Engineer: An arginine on a helix of the target, the cell envelope integrity protein TolA from Vibrio vulnificus, lies between aspartates and aromatic rings of our antibody Fv's light chain.

The target sequence is MYRSLTILFSLLHLSVFAADFQVEGLYPESDSEISRWGEKYSEIINKGIGDLSEYRGSECRVYIFINDSGDINSVKTRSTFDGNEKEKLLCNEVSSRIKNIKQFPVPDDYKIRRQIKSIFIVINPN

The starting Fv is VH: DVQLQESGPGLVKPSQSLSLTCTVTGYSITRNHLWNWIRQFPGNKLEWMGYIYSNGRTYYNPSLKSRISITRDTSKNQFFLQLNSVTTEDTATYYCAIINKGFNYWGQGTLVTVSA VL: DIVLTQSPTIMSVSPGEKVTLTCSASSSDVFDFLYWYQQKPGSSPKVWIYSTDYLASGVPARFSGSGSGTSYSLTISSMEAEDAASYFCLQNYFSIITFGGGTKLELK

Folding the sequences together gives this model.
Amino acid sequence: MYRSLTILFSLLHLSVFAADFQVEGLYPESDSEISRWGEKYSEIINKGIGDLSEYRGSECRVYIFINDSGDINSVKTRSTFDGNEKEKLLCNEVSSRIKNIKQFPVPDDYKIRRQIKSIFIVINPN
Amino acid sequence: DVQLQESGPGLVKPSQSLSLTCTVTGYSITRNHLWNWIRQFPGNKLEWMGYIYSNGRTYYNPSLKSRISITRDTSKNQFFLQLNSVTTEDTATYYCAIINKGFNYWGQGTLVTVSA
Amino acid sequence: DIVLTQSPTIMSVSPGEKVTLTCSASSSDVFDFLYWYQQKPGSSPKVWIYSTDYLASGVPARFSGSGSGTSYSLTISSMEAEDAASYFCLQNYFSIITFGGGTKLELK
């Protein structure tokens, strides 16, 4: 049962995985340390957000600020310039789900850690 | 190595449309990042015009919203600027750019003059 | 929109002198999103400093960045002739880009 639900959730997450996001400081080479941390954070965030199919056609821009321990300090959101009620609801839902993420792993090197503590994502469910 | 290059007509008449191409080499415009258009007026003032995201969604400076369109052709790895109903105040050097911390690339810029 | 303010418009400095260029922000949210660019006539802007104090690749070690809250600086420890250029700050918080007015740095 869990394996079946996990497969379905993973397929739903990938198929409704319309959340495109950019981690600040991401480099073009896929094996750079910043890129590898960005991938780890992508997986955590996508799992924490889950299904947003009822918000298709809407967009929310999100910053996640974490501290040196990997705990969330704040989540800030903006809709589009002419944001409607559906986009406001999307931004509120995304913020609520992200705030439930327990903790992010953090690198030991503070120069790298500082670059990935401010995480920008664009949520546009399809 | 990532390179961006602007191309298009250098002279446009008032009330017509300005159309520019940014050709990107060394990186796919579909992978990541916000692909920006920026212009620099005579006197060096800079203005952000808008971006197209790697998934094709766009976001425009509200000051330009009724006149601007940013599109792309992923098969050519190009993105485009169209600015409608231009006036002499749209005379500027136009840049395409990526601005993401150390991942930071600007084209050479192309001067577009709007004159009768 | 976040307003970035640079003053003065022109600064003249003798070789070997310490230079400090300043940029004020209308918001305290820009620390990780504050950039400095160098631009020479006829060339596109080149990133010099990003995230307030990270030097871009190839930038000489005599350059440094600092700041917090609403106040940011670019410092040259010892002015060289090649450093004469226009410098402007940029911020991209929430991917909305705004620019400072720039400071033209001239060699006396």

How should I read the results?

Analyst: Structures and outcomes alike come from a prediction model, so real binding may differ. H: and L: mark the antibody's heavy and light chains, each numbered sequentially. Unprefixed residues, like that arginine, R114, are the target's. Each mutant is built on and compared with the current lead, initially the starting Fv.

Engineer: What does L:D32M do in CDR-L1?

Analyst: It ranks about the same. Methionine packs against R114 where aspartate forms a salt bridge, so that charge pair seems dispensable.

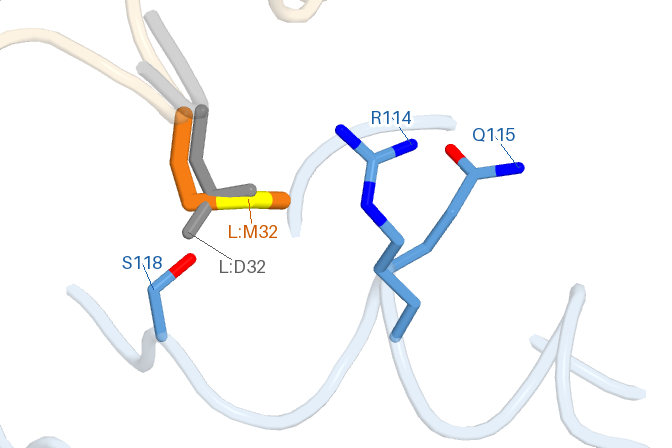
L:D32M near R114, Q115 and S118, with the old side chain gray, the new one orange and target residues blue. Only one of the repeated predictions is pictured each time, with dashes for its possible hydrogen bonds; a bond that most other predictions lack is treated as absent in the text.

Engineer: And H:H33F in CDR-H1?

Analyst: The predicted effect is neutral. Histidine only grazes Q22, while phenylalanine hydrogen-bonds to it through the backbone and rests against P28, without evident benefit.

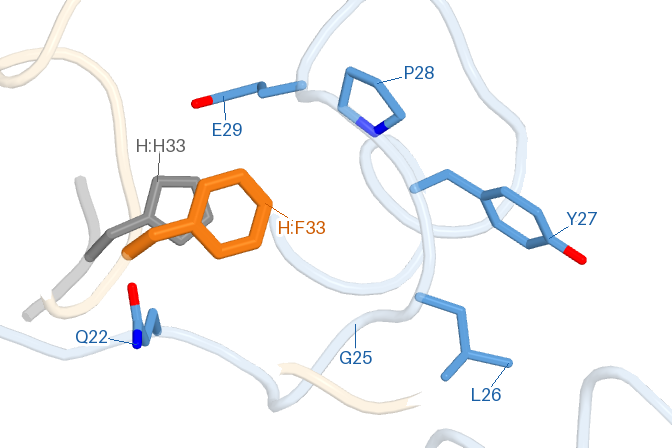
H:H33F with Q22, Y27 and P28.

Engineer: What about L:S95G in CDR-L3?

Analyst: The modelled interface improves, making this the current lead. Serine brushes F120, and glycine only skims E24, R61 and F120. However, H:Y53 gains hydrogen bonds to E59 and R61, while H:R57 loses its salt bridge to E59. Removing the side chain may let the loops settle closer to the target's strands.

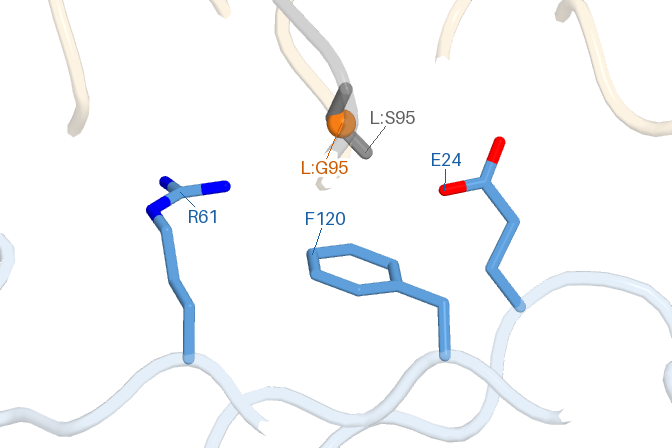
L:S95G with E24, R61 and F120.

Engineer: How does L:D32N compare?

Analyst: It ranks level with the current lead. The neutral amide stays against S118 but gives up the hydrogen bond to it and the R114 salt bridge, again suggesting that the charge is optional.

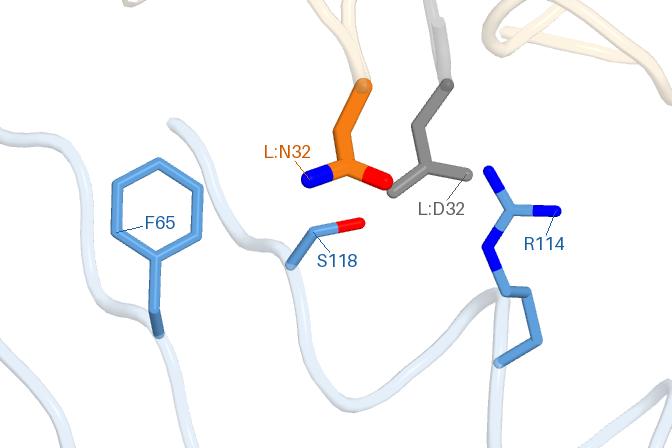
L:D32N with F65, R114 and S118.

Engineer: And nearby L:V30D?

Analyst: The computed outcome is essentially unchanged. Neither residue keeps in contact with the target. L:D32 loses its salt bridge and H:K101 gains hydrogen bonds to S118, shifts that may offset each other.

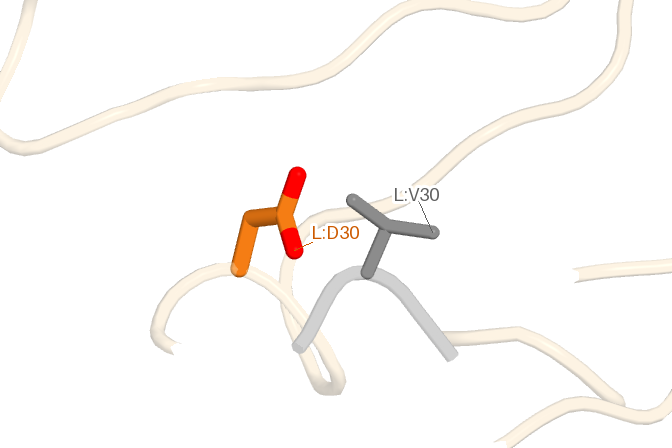
L:V30D, with no target residue close enough to draw.

Engineer: What happens with H:N32R/H:K101G?

Analyst: The pair underperforms in silico. Arginine just reaches L26 instead of skirting F21 and Q22. In CDR-H3, glycine forfeits lysine's packing on G25 and hydrogen bond to the Q115 backbone, and H:Y53 lets go of E59 and R61. Neither substitution can be blamed individually.

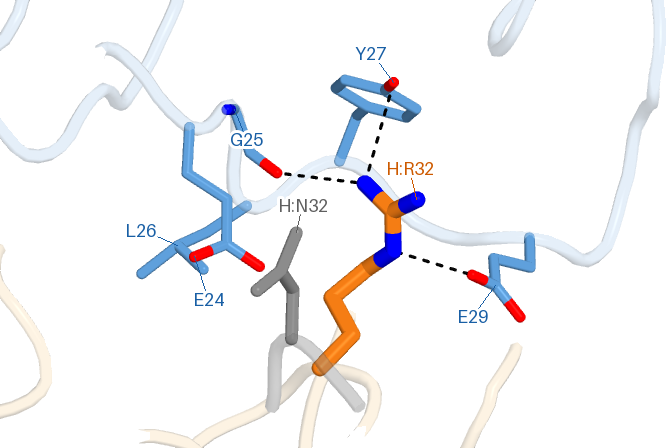
H:N32R near G25, L26 and Y27, with the old binder overlaid on the new pose.

Engineer: And H:F103S/L:D32E?

Analyst: Together they rank much like the current lead. Serine lies against Y27, whereas phenylalanine lies against E29. Glutamate keeps aspartate's charge but loses the R114 bridge and hardly meets S118. A new hydrogen bond from H:Y105 to E29 may compensate.

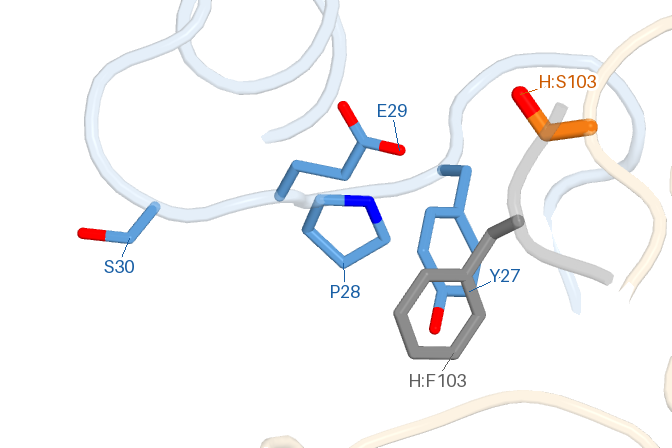
H:F103S with Y27, P28, E29 and S30.

Engineer: What about H:N32A alone?

Analyst: It is computed to be unfavorable. Alanine packs against Q22, which asparagine only grazes, but H:L34 leaves Q22, and the hydrogen bonds from H:Y51 to R61 and H:Y53 to E59 disappear. The cost appears to be indirect.

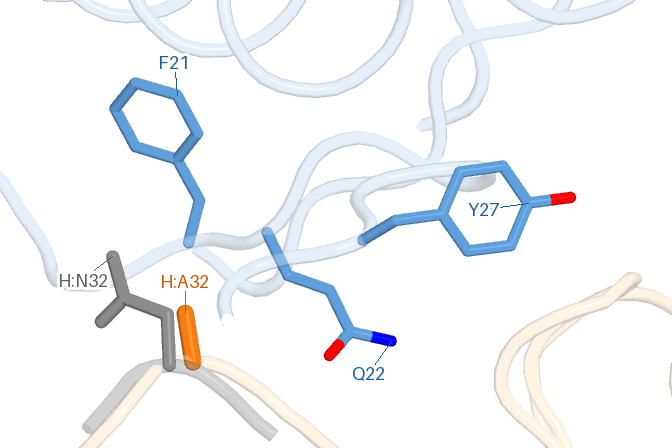
H:N32A with F21, Q22 and Y27.

Engineer: How does L:F33M fare in CDR-L1?

Analyst: It ranks lower, although methionine retains the contact with Y63 and adds F65. Neighbouring residues lose contacts with R114, but the neutral L:V30D loses some of those too. Perhaps a rigid ring suits this aromatic patch better than a flexible chain.

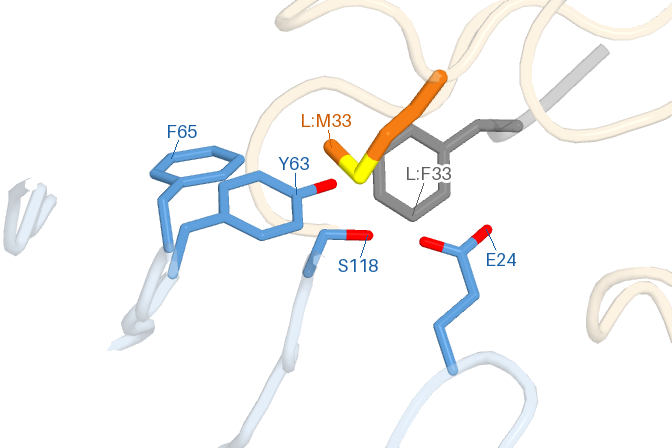
L:F33M with E24, Y63, F65 and S118.

Engineer: And L:Y54N/L:Y93F?

Analyst: The modelled interface holds steady. In CDR-L2, asparagine hydrogen-bonds to R114, replacing tyrosine's packing along K111, R114 and Q115 and its bond to the K111 backbone. In CDR-L3, the ring's contact moves from Y63 to R78. The helix seems to tolerate different partners.

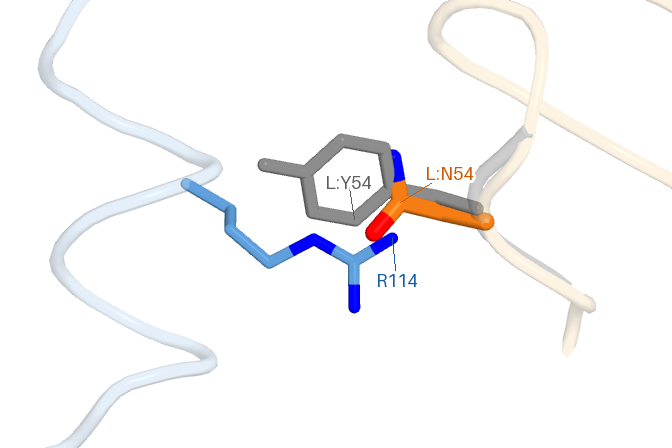
L:Y54N with R114, the old binder overlaid on the new pose.

Engineer: What does L:Y93M/L:G95N do?

Analyst: The predicted effect is strongly negative. Methionine preserves the contact with Y63, and asparagine presses against F120, which glycine only skims. H:Y53 loses E59 and R61. Crowding at L:95 is plausible, though the pair does not isolate it.

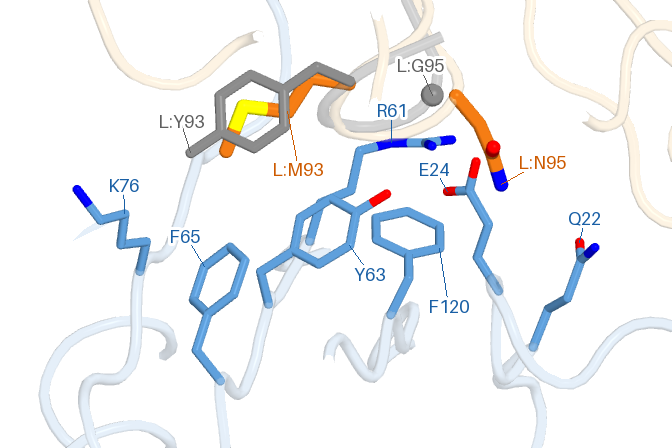
L:Y93M/L:G95N with R61, Y63, F65 and F120.

Engineer: And H:S54D in CDR-H2?

Analyst: The modelled interface deteriorates. Serine's hydrogen bond to Q22 gives way to a carboxylate close to D20, and the like charges probably repel.

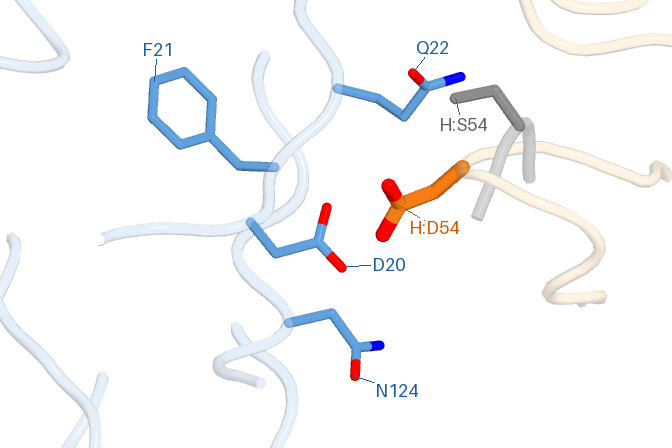
H:S54D with D20, F21, Q22 and N124.

Engineer: What about L:L34F in CDR-L1?

Analyst: It outperforms the current lead in silico and takes its place. Neither side chain has a lasting target contact. Next door, L:F33 gains packing on F65 and S118, while L:F31, L:D32 and L:S51 lose their contacts with R114. The larger ring may reposition the loop from behind.

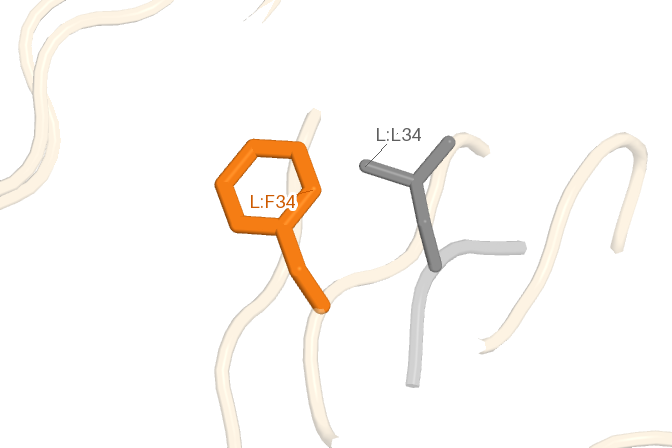
L:L34F, with no target residue near enough to show.

Engineer: How does L:G95V fare?

Analyst: It ranks far lower. Valine sits against F120, the pose shifts, and H:N55 and H:R57 lose hydrogen bonds to N124 and the P125 backbone. With serine and the asparagine-containing pair also trailing glycine, there seems to be little room for a side chain here.

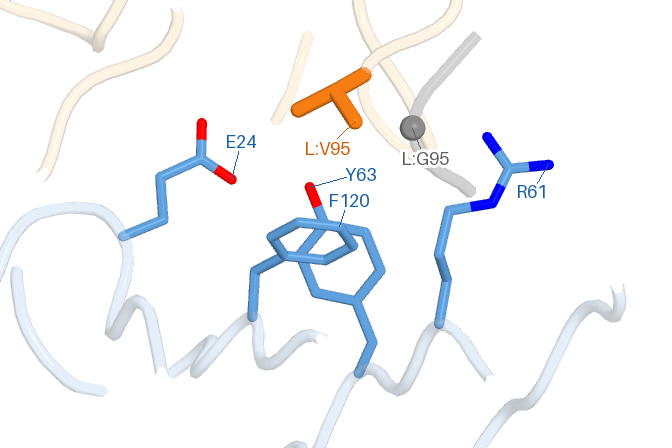
L:G95V with E24, R61, Y63 and F120.

Engineer: And L:F94Y beside it?

Analyst: It is computed to be unfavorable. Tyrosine keeps phenylalanine's packing against R61, Y63, K76, T77 and R78, and adds F120. Yet both it and L:N92 lose backbone hydrogen bonds to Y63, so accommodating the hydroxyl may nudge the loop out of place.

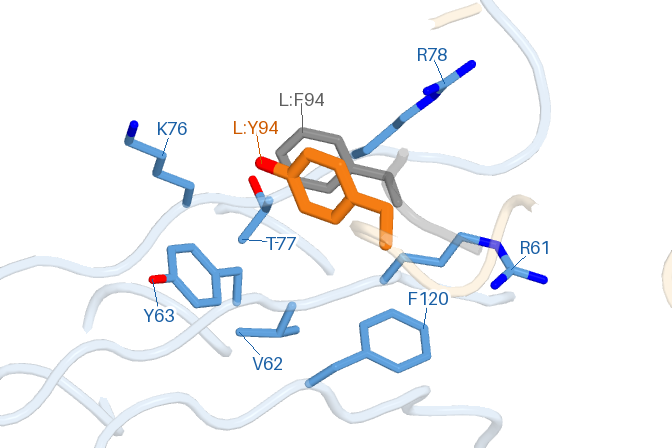
L:F94Y with R61, Y63, K76, R78 and F120.

Engineer: What about L:F94P?

Analyst: The modelled interface deteriorates sharply. A backbone hydrogen bond to Y63 survives, but the one to R61 and all the aromatic ring's packing vanish, and the pose moves. Phenylalanine probably anchors CDR-L3 across these strands, which a short, rigid proline cannot span.

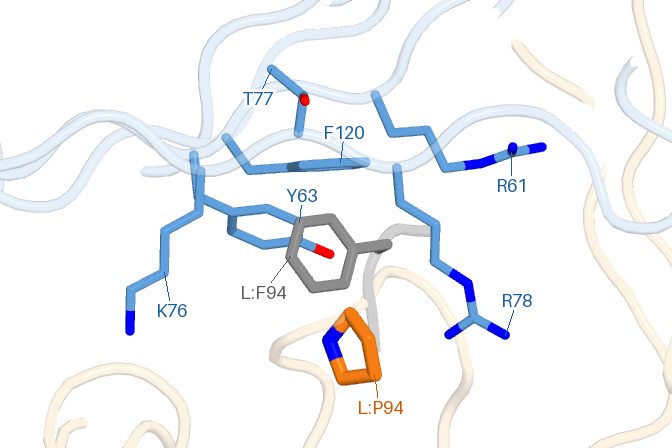
L:F94P with R61, Y63, K76, T77 and R78.

Engineer: And H:N32R/H:Y59F?

Analyst: The predicted effect is positive, and this becomes the current lead. Arginine trades asparagine's hydrogen bond to Q22 for glancing contacts with F21, Q22, V23 and S42. In CDR-H2, phenylalanine keeps tyrosine's packing on R61 and T80 and adds F81, a plausible partner for a nonpolar ring. H:N55 also gains a hydrogen bond to D20. Neither substitution earns sole credit, especially as H:N32R also appears in a lower-ranked pair.

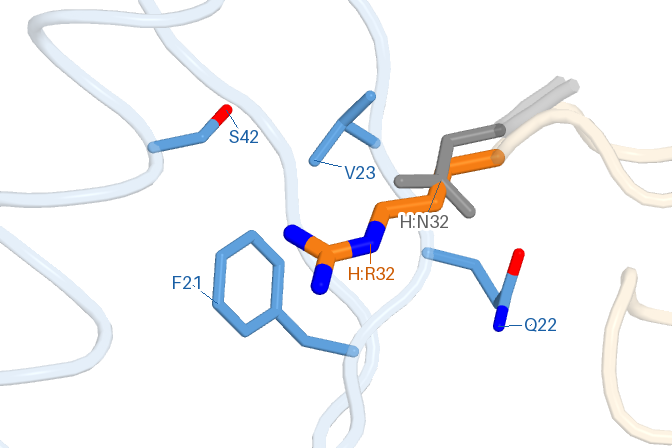
H:N32R with F21, Q22, V23 and S42.

Engineer: Which design is best overall?

Analyst: That one, carrying H:N32R/H:Y59F/L:L34F/L:S95G. It ranks far higher than the start, with a confidently predicted interface.

Its sequence is VH: DVQLQESGPGLVKPSQSLSLTCTVTGYSITRRHLWNWIRQFPGNKLEWMGYIYSNGRTFYNPSLKSRISITRDTSKNQFFLQLNSVTTEDTATYYCAIINKGFNYWGQGTLVTVSA VL: DIVLTQSPTIMSVSPGEKVTLTCSASSSDVFDFFYWYQQKPGSSPKVWIYSTDYLASGVPARFSGSGSGTSYSLTISSMEAEDAASYFCLQNYFGIITFGGGTKLELK

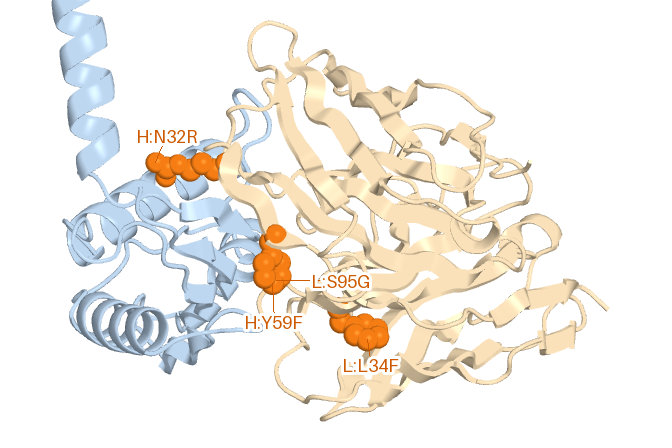
The final complex, with the target pale blue, the binder pale orange and side chains differing from the start as orange spheres.

Engineer: So what does this target want from a binder?

Analyst: The predictions favor phenylalanines against its strands: L:F94 across R61, Y63 and K76 to R78, and L:F33 against Y63, F65 and F120. They favor glycine at L:95 and a supporting phenylalanine at L:34. On the heavy chain, the best model has H:Y53 hydrogen-bonding to E59 and R61, a small neutral H:S54 bonding to Q22, and H:F59 against F81. R114 keeps L:D53 as a partner, but its salt bridge with L:32 appears expendable. The predictions argue against added bulk at L:95, tyrosine or proline at L:94, methionine at L:33, alanine at H:32, and a negative charge at H:54 beside D20.